# Substitutions in an antibody Fv against a Rhodanobacter DUF2188 protein

The target is a DUF2188 domain-containing protein from Rhodanobacter: MMVYTVKQNESGLWCIRTMSATLADGLQLGAAIRQARDAARAEHLESGLVTRVEMHGADVIVPLAHYQASQDTWTGATA

The starting Fv, with VH and VL each numbered sequentially: VH: QITLKESGPTLVKPTQTLTLTCTFSGFSHDTRRILFSWIRQPPGKALEWLALILGNEQLDNNPSLKSRLTVTKDTSKNQVVLTMTNMDPVDTATYYCARMYSILYAGYWGQGTLVTVSS VL: DIQMTQSPSSLSTSVGDRVTITCRASQGVDEDLAWYQQKPGKAPKLLIYEASRLHSGVASRFSGSGSGTDFTFTISSLQPEDVATYFCQQVLYNPFTFGQGTKLEIK

Predicted complex (target, then binder):
């Protein structure tokens, strides 16, 4: 399973990270969300791995997407 | 069903600080993961993005207004509070709070409150 | 800031007609676009998110399409209750800018 993390840096811009790498930084939030979801989806389609996207706040994690076999995107919307 | 209601002064003098409160009601188990925004609409003009908050953390506030805006959330009171300093007649608008859907889409809106900035 | 330009600025048509409104972004916004409906004196309602997805409870006569810079909003058969102003919004780059609106009236 591979997790893509969207997190705000000290300058107020956003980055996309995995356990092993920073994939992008200096992003606006909307761009970071889109690019992270695109990367996670592409990895899932290429490798078949389960992938997720998470937005990390200071004290909270918001799930943004989850790609797995036969299952569609989950967005972090709440009731 | 969660609902939102904006409250605060309807008339503010130039240079004063505006404080608006958005009270959300209904039962939600964990509002820390819910994003809220503030958006305004000057009379007869386009909507303008103001602020985004996740839990107690301000996120992507409008850069042109960032130095004048503070958004906080009182987790115990189900309230999101907008503070805007140094008000000017051009800030006259209807102010809305919204509960976000899919992070950045304003899925559910309060009824709005008109704030007039005038001497 | 990304400018969102709607066309037309106003439109008057008959009940049952197909309505088409366009939105153009000054630079690419992928599919990160919303459409809202706003009736006089009321808050906006989200109709379409991610360019083409209907929000919960929205009638199927509403639809959206497009990506990048050019987006289209369609009402397949205009109903009397659809009299409103319609706005697009991009949500890719902060500030998340709105179009100036298209006022829809019935002849």
């Amino acid at each position: 399973m591979m997790v893509y993390t969207v997190k705000q840096n000290e300058s107020g811009l956003w980055c996309i990270r995995t356990m092993s790498a920073t994939l992008a930084d200096g992003l606006q939030l909307g761009a970071a969300i889109r690019q992270a979801r695109d990367a996670a989806r592409a990895e899932h389609l290429e490798s078949g791995l389960v992938t997720r996207v998470e937005m990390h706040g200071a004290d909270v994690i918001v799930p943004l997407a989850h790609y797995q076999a036969s299952q569609d995107t989950w967005t972090g919307a709440t009731a | 069903q969660i609902t939102l209601k904006e409250s605060g002064p309807t008339l503010v003098k130039p240079t004063q600080t505006l404080t608006l409160t958005c009270t959300f009601s209904g039962f939600s188990h964990d509002t820390r993961r819910i994003l809220f925004s503030w958006i305004r609409q000057p009379p007869g003009k386009a909507l303008e993005w103001l602020a985004l908050i996740l839990g107690n953390e301000q996120l992507d506030n409008n850069p042109s207004l960032k130095s004048r805006l503070t958004v906080t959330k009182d987790t115990s009171k189900n309230q999101v509070v907008l503070t805007m300093t140094n008000m000017d007649p051009v800030d006259t608008a209807t102010y809305y709070c919204a509960r976000m859907y899919s992070i950045l889409y304003a899925g559910y809106w309060g009824q709005g409150t008109l704030v007039t900035v005038s001497s | 800031d990304i400018q969102m330009t709607q066309s037309p600025s106003s439109l008057s048509t008959s009940v049952g007609d197909r309505v088409t409104i366009t939105c153009r972004a000054s630079q690419g916004v992928d599919e990160d676009l919303a459409w809202y409906q706003q009736k006089p004196g009321k808050a906006p309602k989200l109709l379409i998110y991610e360019a083409s997805r209907l929000h919960s409870g929205v009638a199927s006569r509403f639809s959206g399409s497009g990506s990048g810079t050019d987006f289209t909003f369609t009402i397949s058969s205009l109903q009397p209750e659809d009299v409103a102003t319609y706005f697009c919004q991009q949500v890719l780059y902060n500030p998340f800018t709105f179009g100036q609106g298209t006022k829809l009236e019935i002849k």

All structures and binding effects here are computed predictions, which experiments might not bear out.

## The VH CDR-H2 and CDR-H1 loops

How does VH Glu57Gln change affinity for the target? It is predicted to raise it, and this variant becomes the current lead. In CDR-H2, glutamate hydrogen-bonds to the backbone of target Ala58. Glutamine keeps that bond, adds one to target Gln8 and rests against target Gly57. Its neutral amide can donate hydrogen bonds as well as accept them, which probably suits this site.

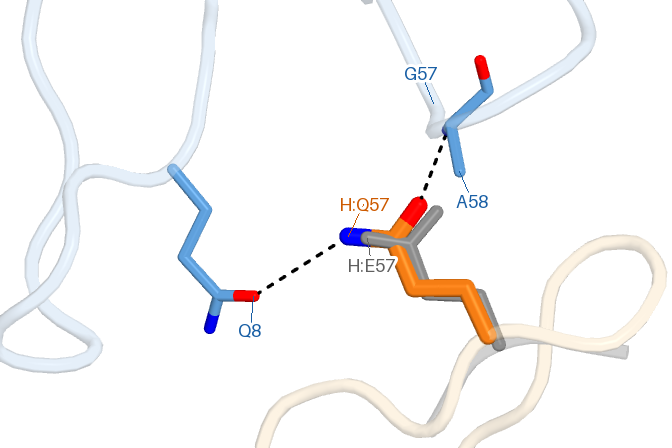
VH Glu57Gln is shown with the old side chain gray, the new one orange, and target Gln8, Gly57 and Ala58 blue. Dashes in these pictures mark polar contacts in a single prediction; only those that persist from model to model count as bonds in the text.

Does VH Leu59Arg compromise binding relative to the current lead? Yes, the prediction is weaker binding, so leucine stays. This CDR-H2 leucine lies against target Trp14, a contact that arginine trades for a backbone hydrogen bond to target Gln8. The salt bridge from VL Glu50 to target Arg37 also gives way to one from VL Glu31 to target Arg34. Losing nonpolar packing on the tryptophan ring is a likely cost.

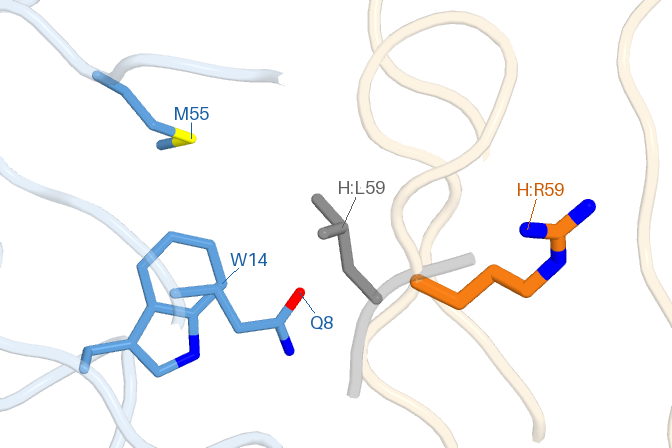
VH Leu59Arg appears with target Gln8, Trp14 and Met55.

Is it fair to call the VH Ile34Val variant a better binder? No, it is modelled as about equal and is not kept. Isoleucine at this CDR-H1 position only grazes target Thr78, so little seems lost when the shorter valine makes no lasting contact.

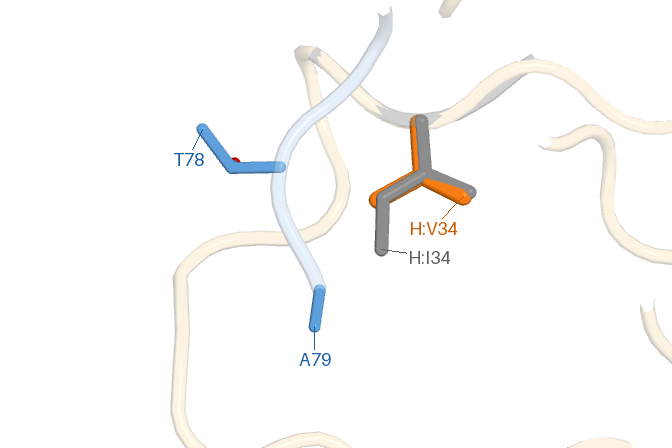
VH Ile34Val is drawn with target Thr78 and Ala79.

What does VH Arg33Glu do to binding? It leaves predicted binding about unchanged, and arginine stays. Both residues reach from CDR-H1 to target Val60, but only arginine hydrogen-bonds to the backbone of target Ile61. Neither that bond nor the positive charge seems essential.

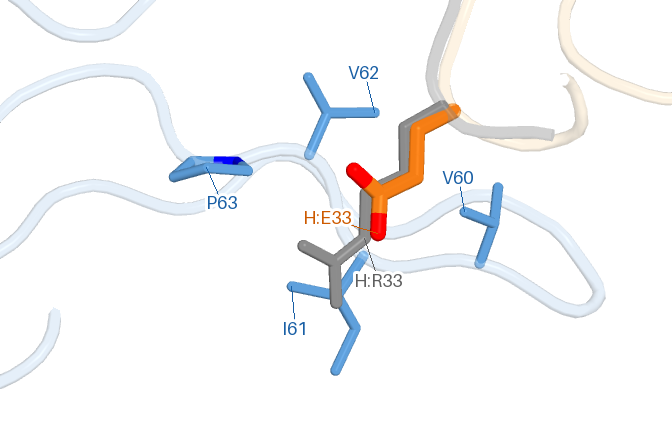
VH Arg33Glu is shown beside target Val60, Ile61 and Val62.

## The VL loops

Is the binder improved by VL Tyr93Arg? It appears not, as computed binding worsens, and tyrosine is retained. Either residue in CDR-L3 touches target Gln28, but with arginine the neighbouring VL Leu92 loses contact with target Gly30. The aromatic ring may support the loop better than a flexible, charged chain, though the contacts leave the cause uncertain.

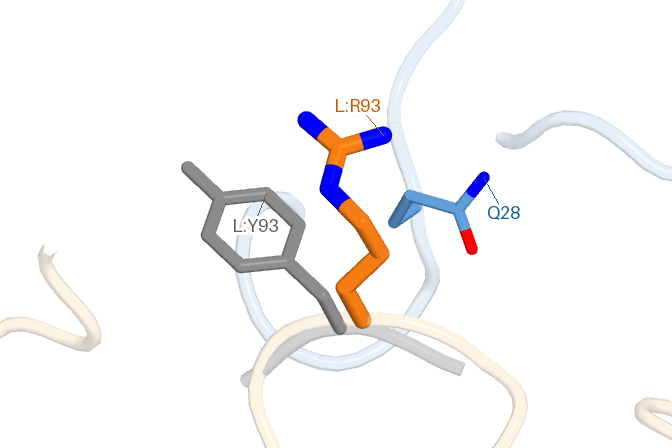
VL Tyr93Arg appears with target Gln28.

Would the VL Asp30Ser variant bind better or worse than the current lead? Better, by prediction, and it takes over as the lead. Aspartate in CDR-L1 rests against target Arg34, which serine merely brushes. VL Leu92 gains contact with that arginine and loses target Gly30, while VL Tyr93 leaves target Gln28. Charge may explain more than packing does: in the starting design the aspartate lies near target Asp38, and a neutral serine would avoid that repulsion.

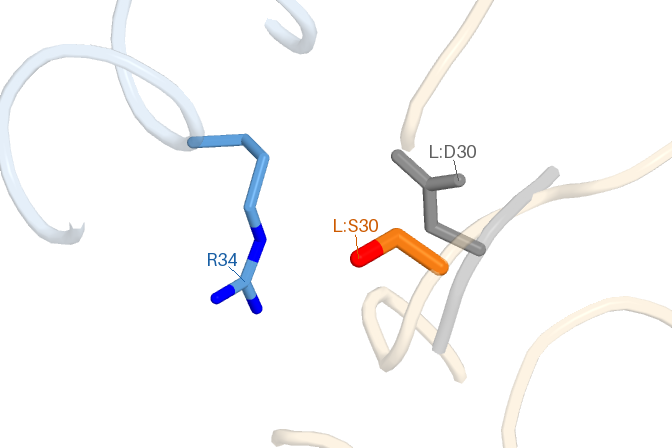
VL Asp30Ser is drawn with target Arg34.

## Across the VH binding surface

How does VH Asp60Met affect affinity? Predicted affinity hardly moves, so aspartate remains. Both residues in CDR-H2 contact target Leu29. VH Leu59 gains a backbone hydrogen bond to target Gln8 and packing with target Met55, while VH Arg99 and VH Ser102 lose their hydrogen bonds to target Thr78 and Arg37. These shifts may cancel.

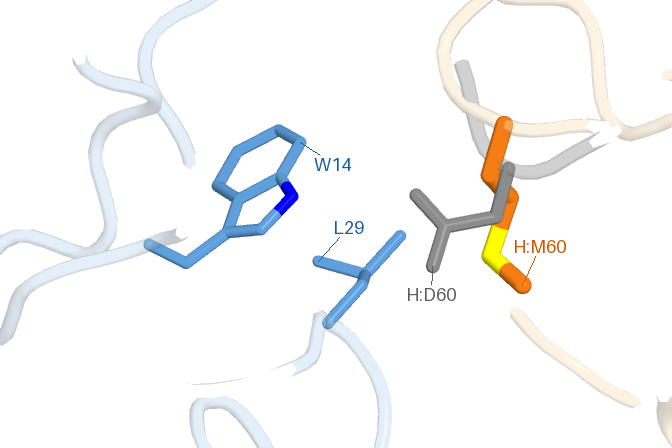
VH Asp60Met is shown with target Trp14 and Leu29.

Does VH Leu35Tyr weaken binding compared with the current lead? Yes, it is expected to, and it is dropped. Leucine in CDR-H1 sits against target Met55, whereas tyrosine meets target Val62 instead. VH Gln57 loses its hydrogen bond to target Gln8, although VH Leu59 gains a backbone bond there. The larger ring, with its polar tip, may fit this nonpolar strand surface less well.

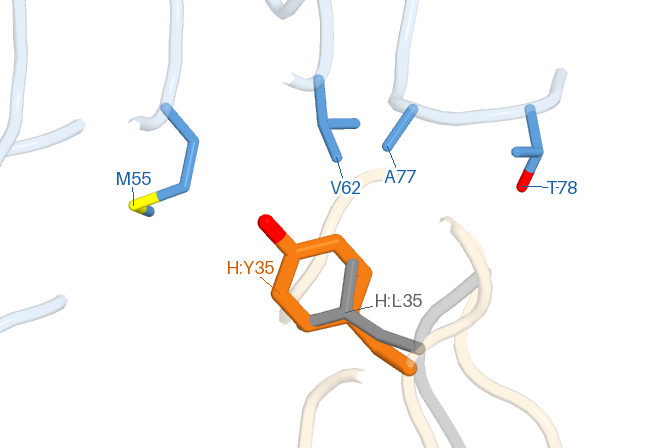
VH Leu35Tyr appears with target Met55, Val62, Ala77 and Thr78.

Can the VH Ile103Trp variant be called a better binder? No, it is computed to be about equal, and isoleucine stays. From CDR-H3, isoleucine touches target Ile33, Met55 and Leu64. Tryptophan exchanges the methionine for target Val62 and Trp74. VL Ser30 gains a hydrogen bond to target Arg34, and VH Ser102 loses its bond to target Arg37. The site seems to accept bulk without rewarding it.

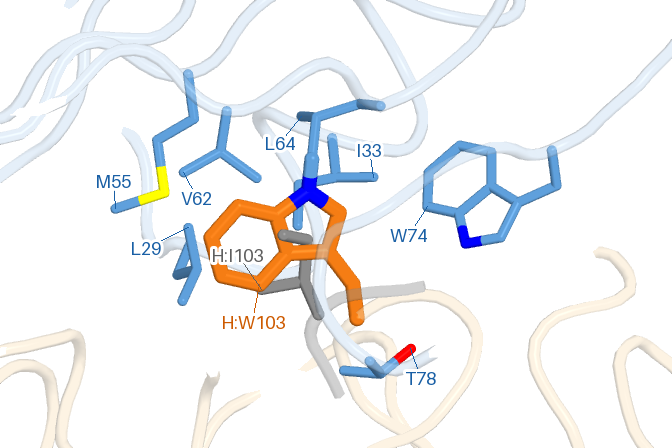
VH Ile103Trp is drawn among target Ile33, Met55, Val62, Leu64 and Trp74.

What effect does VH Arg99Thr have on binding? Essentially none is predicted, so the current lead stands. This CDR-H3 arginine hydrogen-bonds to the backbone of target Thr78 and leans on target Ala79, while threonine holds no contact. Those residues end the target sequence and may be too mobile to offer much grip.

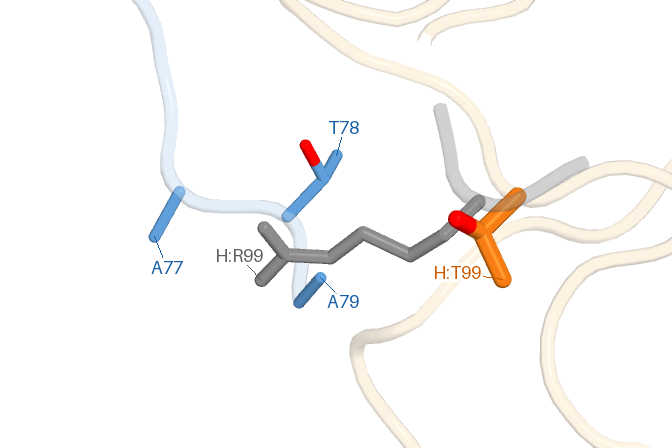
VH Arg99Thr is shown with target Ala77, Thr78 and Ala79.

Does VH Arg33Gly improve the binder? Apparently not, since modelled binding is much the same, and it is not adopted. Arginine's packing against target Val60 shrinks to glancing contact with target Val60 and Val62. Glycine has no side chain, which suggests that arginine's adds little.

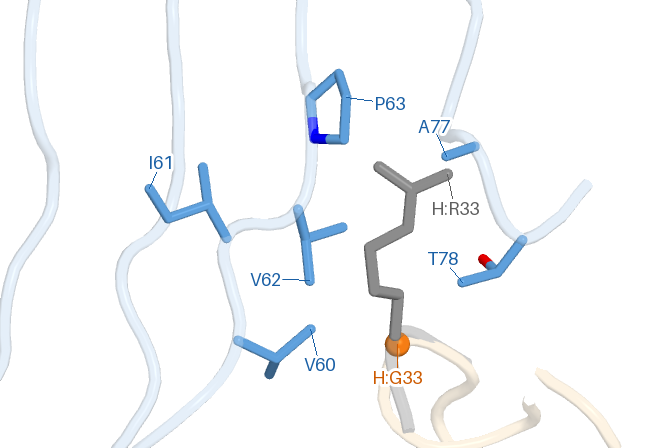
VH Arg33Gly appears beside target Val60, Ile61 and Val62.

Would the VH Ile103Asp variant bind more or less tightly than the current lead? Neither, according to the prediction, and it is set aside. Aspartate keeps contact with target Ile33, gives up target Met55 and Leu64, and forms a salt bridge with target Arg37. That charge pairing may offset the lost nonpolar packing.

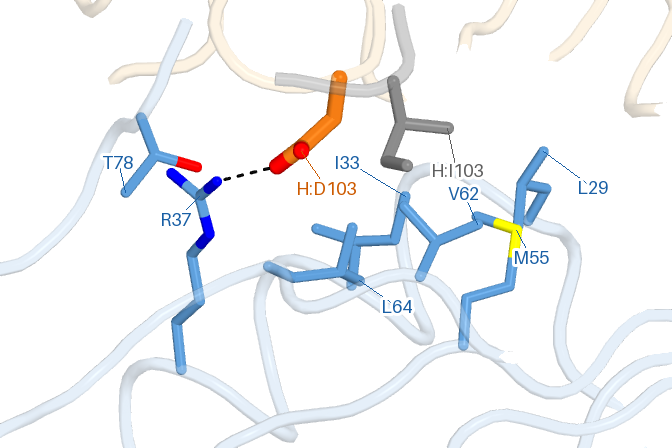
VH Ile103Asp is drawn with target Ile33, Arg37, Met55 and Leu64.

How does VH Tyr101His alter affinity? It is expected to leave it about unchanged, so tyrosine stays. Neither ring at this CDR-H3 position keeps in touch with the target. VL Ser30 gains packing and a hydrogen bond with target Arg34, perhaps balancing the hydrogen bonds lost by VH Arg99 and VH Ser102.

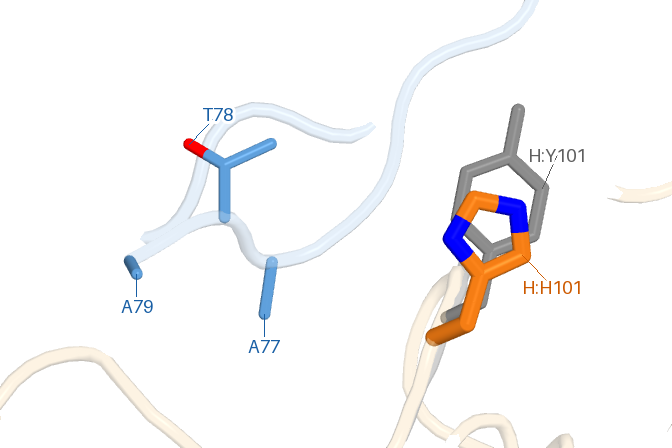
VH Tyr101His is shown with target Ala77, Thr78 and Ala79.

Does VH Arg99Met compromise binding? No, it is predicted to match the current lead, which stays in place. Like threonine, methionine gives up arginine's contacts with target Thr78 and Ala79, further suggesting that they are dispensable.

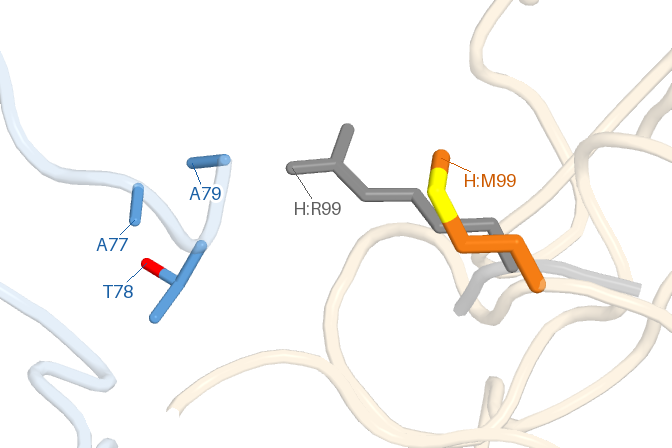
VH Arg99Met appears with target Ala77, Thr78 and Ala79.

Would a claim that VH Arg32Leu makes a better binder hold up? No, computed binding is about equal, and arginine is kept. In CDR-H1 it only skims target Asp59 and Val60, and leucine skims just the valine. The arginine apparently draws little benefit from the nearby negative charge.

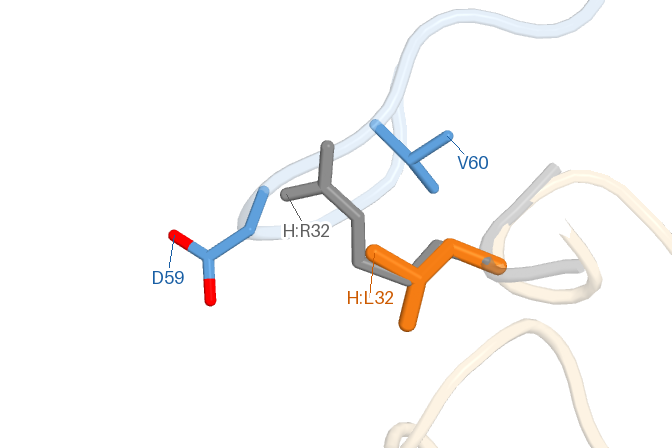
VH Arg32Leu is drawn with target Asp59 and Val60.

What happens to binding with VH Arg33Phe? It is modelled as staying level, and the substitution is not carried forward. Phenylalanine lies against target Val60 as arginine does. With glutamate and glycine also tolerated, this position seems indifferent to both size and charge.

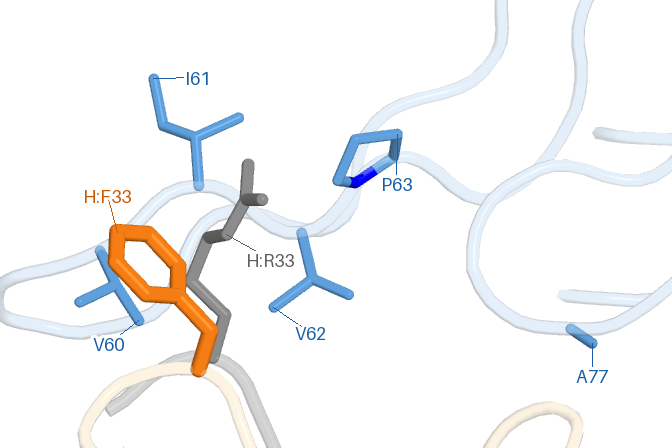
VH Arg33Phe is shown beside target Val60, Ile61 and Val62.

Is the binder improved by VH Ile103Pro? It appears so in the prediction, and this variant becomes the current lead. Proline keeps isoleucine's contacts with target Ile33 and Leu64 but loses target Met55. VL Ser30 gains a hydrogen bond to target Arg34, while VH Arg99 and VH Ser102 each lose one, to target Thr78 and Arg37 respectively. Contacts alone do not explain the gain. Since tryptophan and aspartate make little difference here, proline may help by restricting the CDR-H3 backbone to a favourable shape.

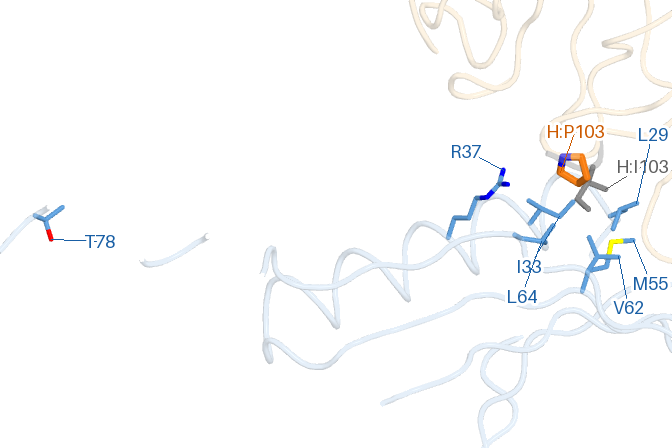
VH Ile103Pro appears with target Ile33, Arg37, Met55 and Leu64.

Would the VH Arg32Tyr variant bind better or worse than the current lead? Neither, as predicted binding is about the same, and arginine remains. Tyrosine turns faint contact with target Asp59 and Val60 into firmer packing. VH Arg99 regains its bond to the backbone of target Thr78, while VL Ser30 loses its bond to target Arg34. Covering more of this target loop brings no evident net benefit.

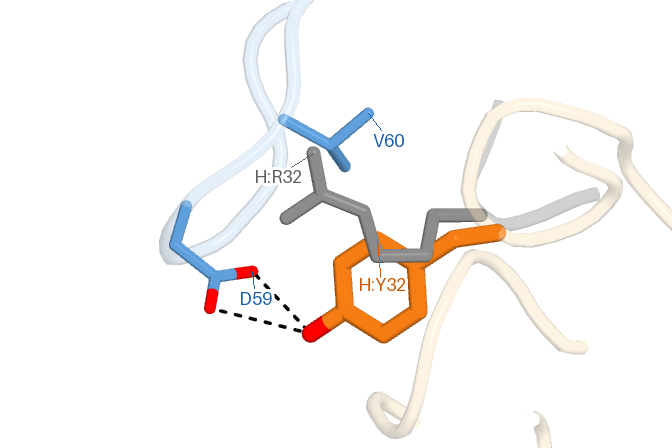
VH Arg32Tyr is drawn with target Asp59 and Val60.

## The whole interface

The best design overall carries VH Glu57Gln/Ile103Pro and VL Asp30Ser. It is predicted to bind far better than the starting Fv, and its interface is modelled with confidence.

Its sequence: VH: QITLKESGPTLVKPTQTLTLTCTFSGFSHDTRRILFSWIRQPPGKALEWLALILGNQQLDNNPSLKSRLTVTKDTSKNQVVLTMTNMDPVDTATYYCARMYSPLYAGYWGQGTLVTVSS VL: DIQMTQSPSSLSTSVGDRVTITCRASQGVSEDLAWYQQKPGKAPKLLIYEASRLHSGVASRFSGSGSGTDFTFTISSLQPEDVATYFCQQVLYNPFTFGQGTKLEIK

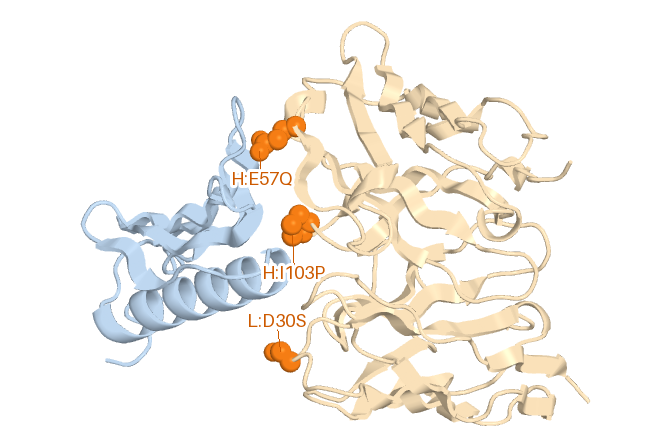
The final complex is shown with the target pale blue, the binder pale orange and the side chains that differ from the start as orange spheres.

What does this target want from a binder? The predictions favour moderately sized nonpolar side chains against its strands: VH Leu35 on target Met55 and Val62, and VH Leu59 on target Trp14. They also favour a neutral amide at VH position 57, bonded to the backbone of target Ala58, a small neutral polar residue at VL position 30 beside target Arg34, and proline at VH position 103 against target Ile33 and Leu64.

Other contacts appear in both the starting and final models, though no variant tests them directly. VH Leu54 covers target Val60 and Val62, and VH Leu104 covers target Leu29 and Ile33. Along the helix, acidic VL Asp32 and VL Glu50 pair with target Arg34 and Arg37, while VL Leu92 and VL Asn94 make backbone hydrogen bonds with target Ala31 and Gln28.

The predictions argue against arginine at VH position 59 or VL position 93, tyrosine at VH position 35, and the original acidic residues at VH position 57 and VL position 30. They show little preference among the residues tried at VH positions 32, 33, 34, 60, 99 and 101.